The target was a polyketide cyclase from Mycobacteriaceae.

Target sequence: MSTSGSGDEITDEDLRQVVFGDLEVPSDAVVGEWVRTPHGILRDLTFSPIYEEPGVGTVELLGQQAQNGEIRYGVRINVNGDVSTELASLIRAAIADTVSNAESLNGESAP

Starting minibinder sequence: SEVIYLFGSEDSEDENDVVIRARLNDDGTARVTAFRAGGGREFEVERARVTAKKTDDPNSLRANLSLNIFPVPQ

All structures and effects on binding described here came from computation rather than experiment.

## Step 1: Ser60→Tyr and Ile69→Trp

With Ser60→Tyr and Ile69→Trp, the binder came out far behind its parent, the starting design, in the prediction. Ile69 had hydrogen-bonded to the backbone of target Val75 and rested its side chain against target Val75 and Val99. Trp69 kept only the backbone bond, suggesting that the indole was too bulky to sit there. Tyr60 made fuller contact with target Asp82, Val83 and Ser84 than serine had, but its effect could not be separated. Neither edit was kept.

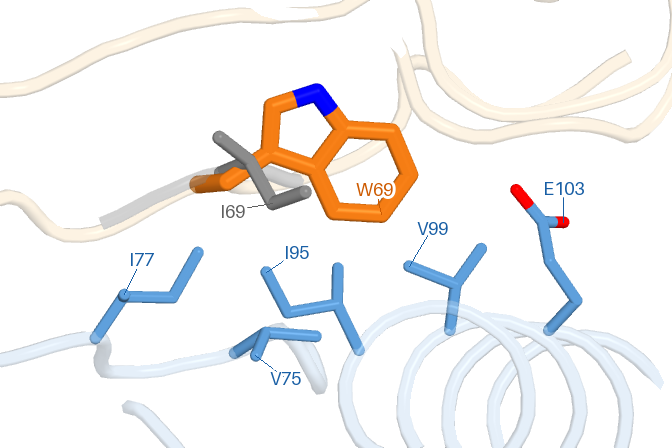
Binder Ile69→Trp beside target Val75, Ile77, Ile95, Val99 and Glu103, with the old side chain in gray, the new one in orange and target residues in blue. Dashes in these pictures mark polar contacts in a single prediction; the discussion ignores those that don't recur across predictions.

## Step 2: Glu44→Val

The binder edit Glu44→Val was predicted to be harmless, though no improvement. Glu44 had formed a salt bridge with target Arg72, whereas valine found no lasting partner. Binder Glu46 also paired with that arginine, which may have made the first bridge dispensable. The parent was retained.

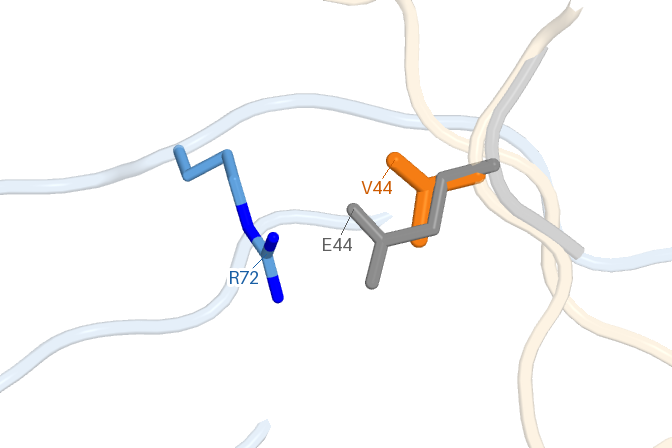
Binder Glu44→Val, shown with target Arg72.

## Step 3: Phe7→Ile and Asn59→Asp

Together, Phe7→Ile and Asn59→Asp left predicted binding about the same. From a binder loop, Phe7 had lain against Ala88, Ile91 and Ile95 of the target helix. The smaller isoleucine met Arg92 and Ile95 on that helix, plausibly exchanging one nonpolar contact for another. Asp59 lacked the backbone hydrogen bond that Asn59 had made with target Thr85. The edits were not adopted.

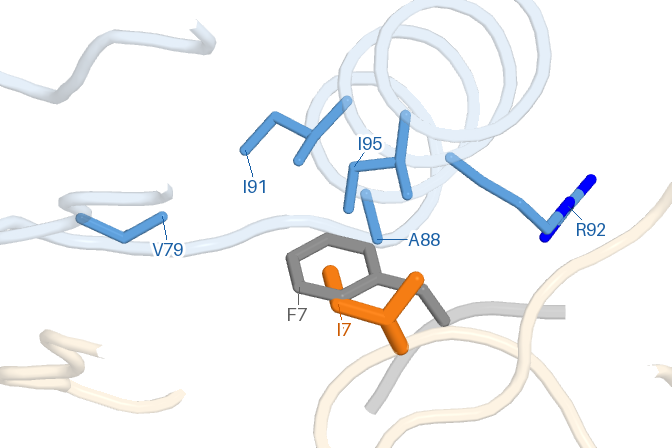
Binder Phe7→Ile near target Val79, Ala88, Ile91, Arg92 and Ile95.

## Step 4: Asn64→Ile

Asn64→Ile came out level with the parent in the prediction and was not kept. This position lay in the binder strand that paired with the target's sheet, where asparagine had hydrogen-bonded to target Asn80. Isoleucine, having no polar side-chain group, only grazed target Val79 and Asn80, so the bond appeared to contribute little.

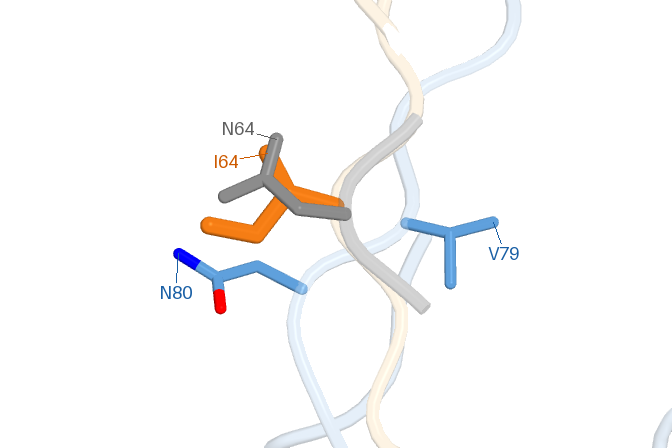
Binder Asn64→Ile next to target Val79 and Asn80.

## Step 5: Ser66→Val and Phe70→Leu

Combining Ser66→Val with Phe70→Leu in the binder's pairing strand was predicted to weaken binding. The Phe70 ring had covered target Leu62, Gln64, Arg72, Tyr73 and Gly74, of which leucine reached only Gln64. Valine, lacking a hydroxyl, gave up the hydrogen bond from Ser66 to target Asn78. Loss of the broad aromatic face was a plausible cause, although either edit could have contributed. Both were discarded.

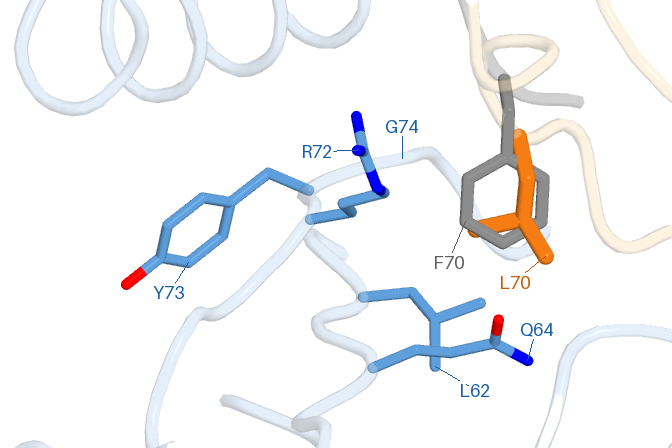
Binder Phe70→Leu with target Leu62, Gln64, Arg72, Tyr73 and Gly74.

## Step 6: Val18→Met and Arg62→Gln

The binder edits Val18→Met and Arg62→Gln were predicted to destabilize the complex. Val18 had contacted Ile95 and Val99 of the target helix, while the longer methionine lay against Arg92, Ile95 and Ala96 of that helix. Neutral Gln62 stayed beside target Gly81 but could not reproduce the arginine's salt bridge with target Asp82. Either the shifted packing or the lost charge might have been responsible, and the parent stood.

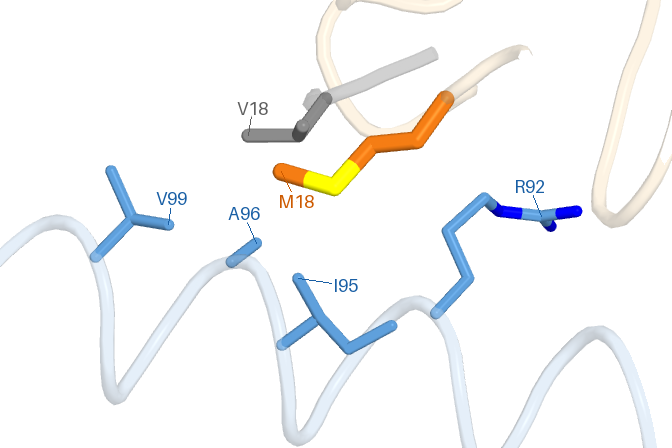
Binder Val18→Met alongside target Arg92, Ile95, Ala96 and Val99.

## Step 7: Phe7→Ile and Leu61→Met

Phe7→Ile, this time with Leu61→Met, was predicted to be neither helpful nor harmful. Binder Ile7 settled against target Ile91, Arg92 and Ile95, covering much the same stretch of helix as phenylalanine. Met61 preserved leucine's backbone hydrogen bond with target Val83, an interaction that did not involve the side chain. Neither edit was carried forward.

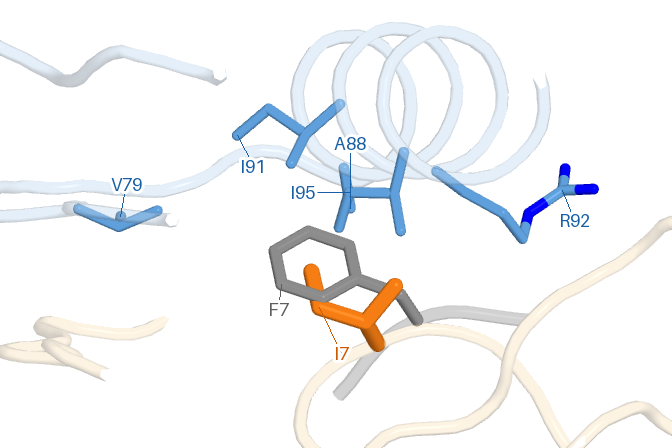
Binder Phe7→Ile, drawn with target Val79, Ala88, Ile91, Arg92 and Ile95.

## Step 8: Leu61→Phe and Leu65→Tyr

Predicted binding was essentially unchanged by Leu61→Phe and Leu65→Tyr. The new binder residues kept the backbone hydrogen bonds with target Val83 and Val79, respectively, and Tyr65 leaned on Val79 as leucine had. These positions apparently had room for aromatic rings, but the rings reached no additional target residues. The parent remained in place.

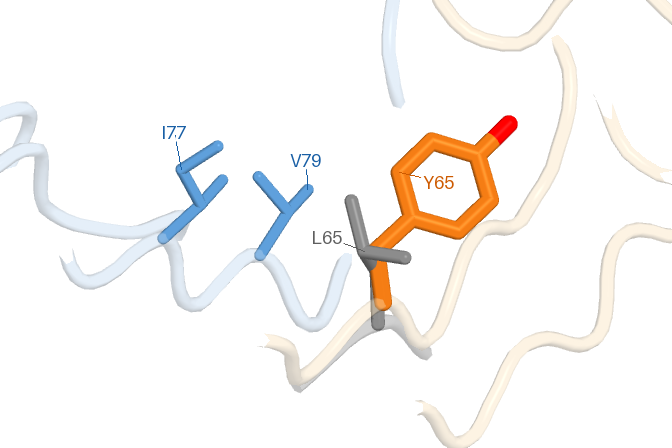
Binder Leu65→Tyr beside target Ile77 and Val79.

## Step 9: Leu61→Tyr and Pro71→Arg

A binder carrying Leu61→Tyr and Pro71→Arg came out behind in the prediction and was dropped. Tyr61 maintained the backbone bond with target Val83. Pro71, just past the pairing strand, had rested on target Glu103; arginine instead formed a salt bridge with it and a backbone hydrogen bond to target Arg72. Losses nearby may have outweighed these gains, since binder Arg36 and Glu46 no longer bridged to target Glu103 and Arg72, and binder Val18 left target Val99.

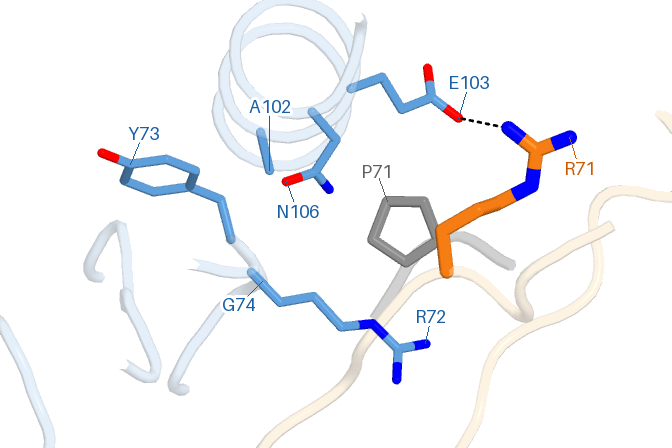
Binder Pro71→Arg among target Arg72, Tyr73, Gly74, Ala102, Glu103 and Asn106.

## Step 10: Phe70→Glu

On its own, Phe70→Glu was predicted to be harmful. Of the target patch that the ring had covered, glutamate merely brushed Gly74. Binder Glu44 and Glu46 also lost their salt bridges with target Arg72, and Glu46 its hydrogen bond to target Gln64. The ring therefore seemed both to bury surface and to support the neighboring polar contacts. The edit was rejected.

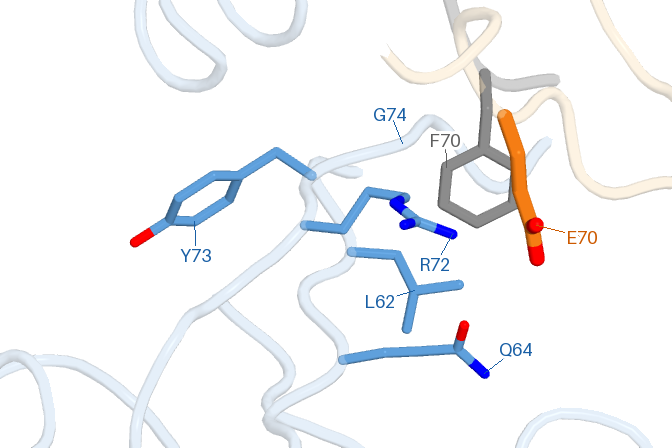
Binder Phe70→Glu with target Leu62, Gln64, Arg72, Tyr73 and Gly74.

## Step 11: Phe7→Pro

Phe7→Pro was predicted to strengthen binding, and this binder became the new parent. Proline kept the contact with target Ala88, gave up those with target Ile91 and Ile95, and gained a backbone hydrogen bond to target Arg92. Because its ring restricts the backbone, proline may have held the loop in a shape suited to the helix, which isoleucine would not have enforced in steps 3 and 7.

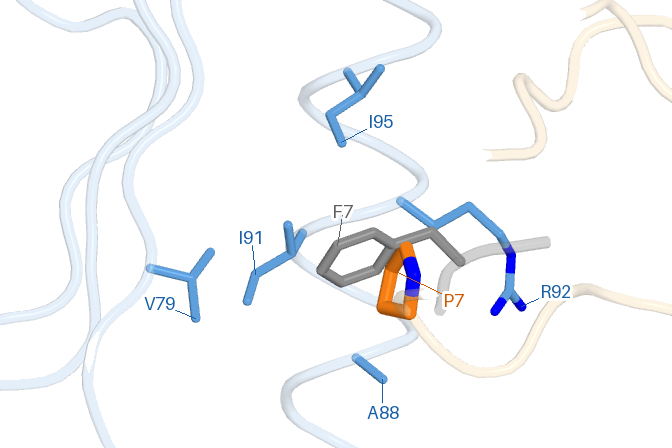
Binder Phe7→Pro near target Val79, Ala88, Ile91, Arg92 and Ile95.

## Step 12: Phe70→Tyr

Against the Pro7 parent, Phe70→Tyr was predicted to be harmless. Tyrosine covered target Leu62, Gln64, Arg72, Tyr73 and Gly74 just as phenylalanine had, consistent with the aromatic ring being the important feature at this binder position. The hydroxyl brought no evident benefit, and Phe70 was retained.

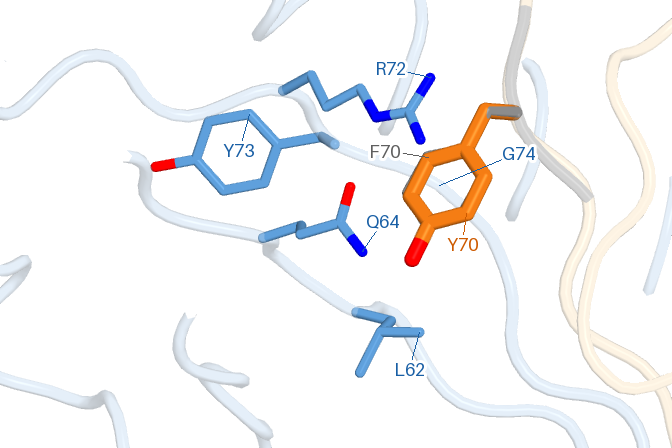
Binder Phe70→Tyr beside target Leu62, Gln64, Arg72, Tyr73 and Gly74.

## Step 13: Glu46→Asp and Ile69→Pro

Glu46→Asp with Ile69→Pro put the binder far behind in the prediction, and both were discarded. The variant could not be placed reliably on the target, so its contacts were unknown. In the parent, Ile69 had paired with the backbone of target Val75, and Glu46 had reached target Gln64 and Arg72. Proline lacks an amide hydrogen and may have broken the strand pairing, while the shorter aspartate may have fallen short of its partners.

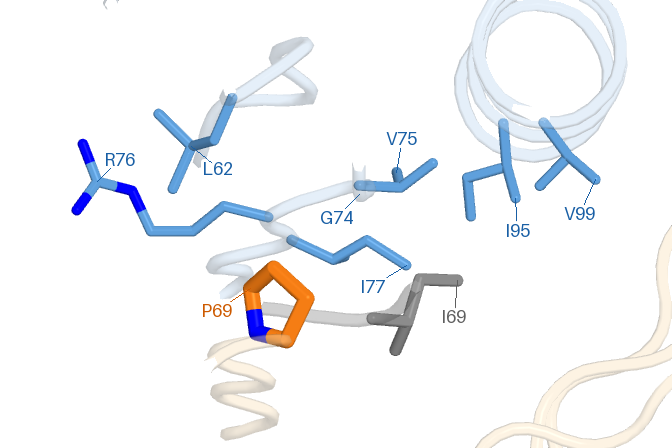
Binder Ile69→Pro, shown with target Leu62, Gly74, Val75, Arg76, Ile77, Ile95 and Val99.

## Step 14: Asn16→Arg and Ala63→Leu

The pair Asn16→Arg and Ala63→Leu was predicted to stabilize the complex, and both edits joined Pro7 in the parent. Binder Leu63 kept alanine's backbone hydrogen bond with target Gly81 and extended onto target Val79 and Val83, although binder Leu65 lost its side-chain contact with Val79. In its loop, Arg16 made only glancing contact with target Ala96, as asparagine had. The added hydrophobic packing was thus the likelier source of the gain, but neither edit was tested alone.

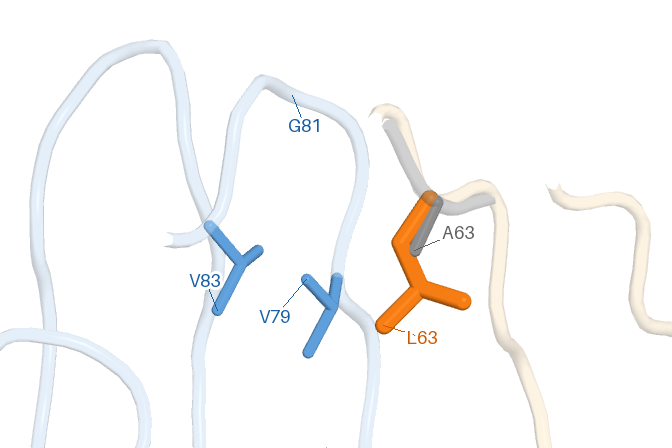
Binder Ala63→Leu next to target Val79, Gly81 and Val83.

## Step 15: Phe70→Gln

Introduced into the updated parent, Phe70→Gln was predicted to weaken binding greatly. The ring had spanned target Gln64, Arg72, Tyr73 and Gly74, whereas glutamine scarcely reached Gln64. As in step 10, binder Glu44 and Glu46 lost their salt bridges with target Arg72. Since glutamine is neutral, the missing ring explained the two results better than added charge did. The edit was not kept.

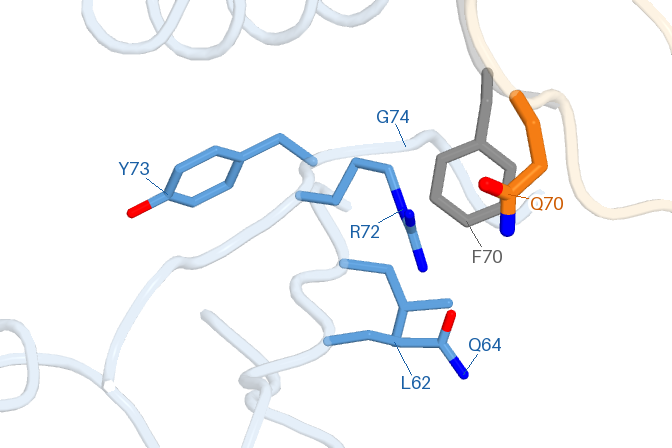
Binder Phe70→Gln with target Leu62, Gln64, Arg72, Tyr73 and Gly74.

## Step 16: Ser9→Thr and Ser60→Val

Ser9→Thr and Ser60→Val made no appreciable difference to predicted binding. Binder Thr9 lay against target Arg92, as serine had. Val60 sat against target Asp82 and Ser84, where Ser60 had only skimmed the target strand. Covering such polar residues with a nonpolar side chain may have offered little, and the parent was unchanged.

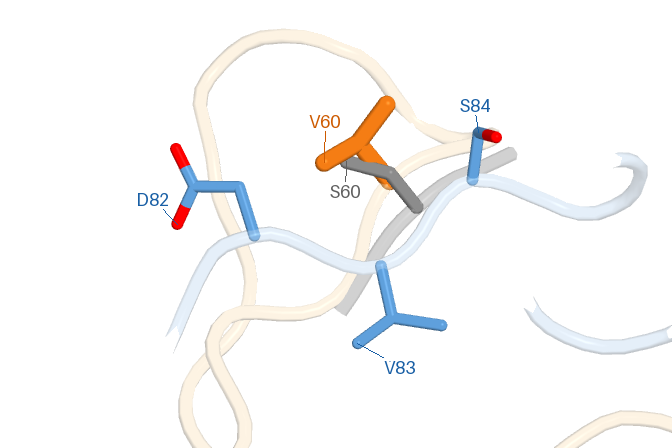
Binder Ser60→Val alongside target Asp82, Val83 and Ser84.

## Step 17: Pro71→Arg

Tested alone, Pro71→Arg was predicted to destabilize the complex severely and was rejected. Proline's close fit against target Ala102 and Glu103 gave way to a salt bridge with Glu103, and binder Arg47 lost its bridge with target Asp44. Together with step 9, this suggested that a compact, rigid residue at the end of the strand was worth more than a flexible ion pair.

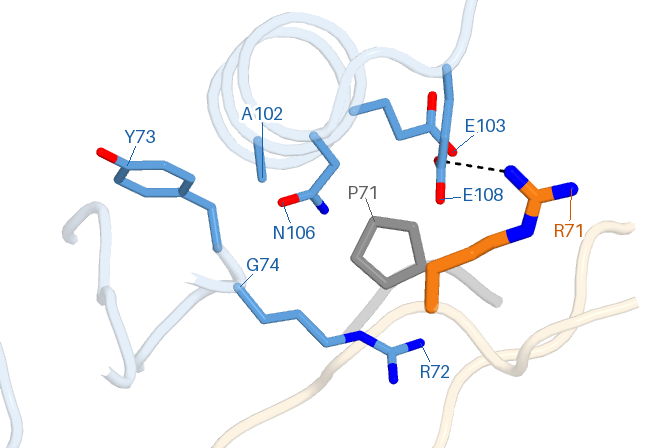
Binder Pro71→Arg among target Arg72, Tyr73, Gly74, Ala102, Glu103, Asn106 and Glu108.

## Step 18: Leu63→Phe and Leu65→Trp

In the prediction, Leu63→Phe with Leu65→Trp came out behind the parent. Both binder residues kept their backbone hydrogen bonds, but Phe63 held on to target Val83 while losing target Val79, and Trp65 added no packing. Position 65 had accepted tyrosine when position 63 was alanine, so large rings on the same face of the strand may have crowded each other. Neither edit was adopted.

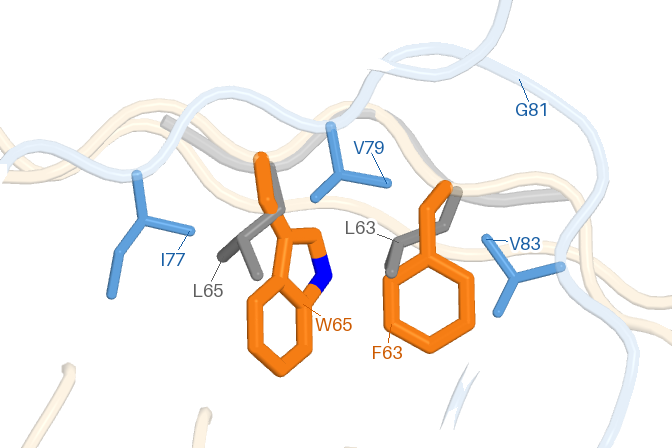
Binder Leu63→Phe and Leu65→Trp beside target Ile77, Val79, Gly81 and Val83.

## Step 19: Pro7→Ala and Arg62→Ile

Pro7→Ala and Arg62→Ile were jointly predicted to be harmful. In this parent, binder Pro7 had nestled against target Ser84, Thr85 and Ala88, whereas alanine made only marginal contact with target Ile95. Ile62 forfeited the salt bridge with target Asp82. New hydrogen bonds from binder Arg16 and Ser60 to target Ser100 and Asp82 did not make up the difference. A looser loop, the lost charge or both could have accounted for the result, and the parent was kept.

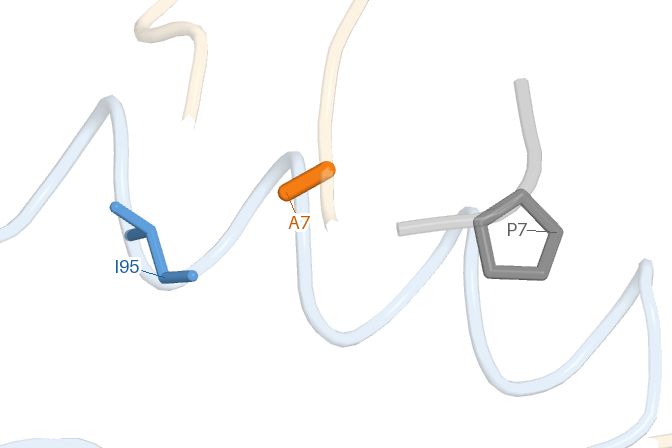
Binder Pro7→Ala near target Ile95, with the old binder superimposed on the new pose.

## The final design and what the target favored

The best design was the one from step 14, carrying Phe7→Pro, Asn16→Arg and Ala63→Leu. It came out far ahead of the starting design in the prediction, and its interface was modelled with confidence.

Final sequence: SEVIYLPGSEDSEDERDVVIRARLNDDGTARVTAFRAGGGREFEVERARVTAKKTDDPNSLRLNLSLNIFPVPQ

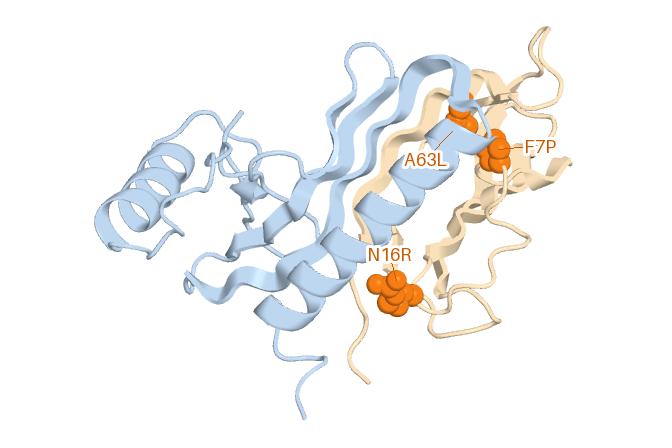
The whole final complex, with the target in pale blue, the binder in pale orange and side chains that differ from the start as orange spheres.

The predictions favored a binder that extended the target's sheet, with the backbones of binder residues 61, 63, 65, 67 and 69 bonded to target Val83, Gly81, Val79, Ile77 and Val75. The clearest side-chain requirement was an aromatic ring, phenylalanine or tyrosine, at binder position 70, over target Gln64 and Arg72 to Gly74. Proline was favored at binder position 71, and also at position 7, each against the target helix. Paired edits further pointed to medium-sized aliphatic side chains, as in binder Leu63 and Ile69, and possibly to binder Arg62 opposite target Asp82. Binder positions 44, 61 and 64 were more permissive.

The predictions disfavored glutamate or glutamine at binder position 70 and arginine at 71, even though that arginine made a salt bridge. With less certainty, because other edits accompanied them, they also argued against leucine at 70, tryptophan or proline at 69, and large rings at both 63 and 65.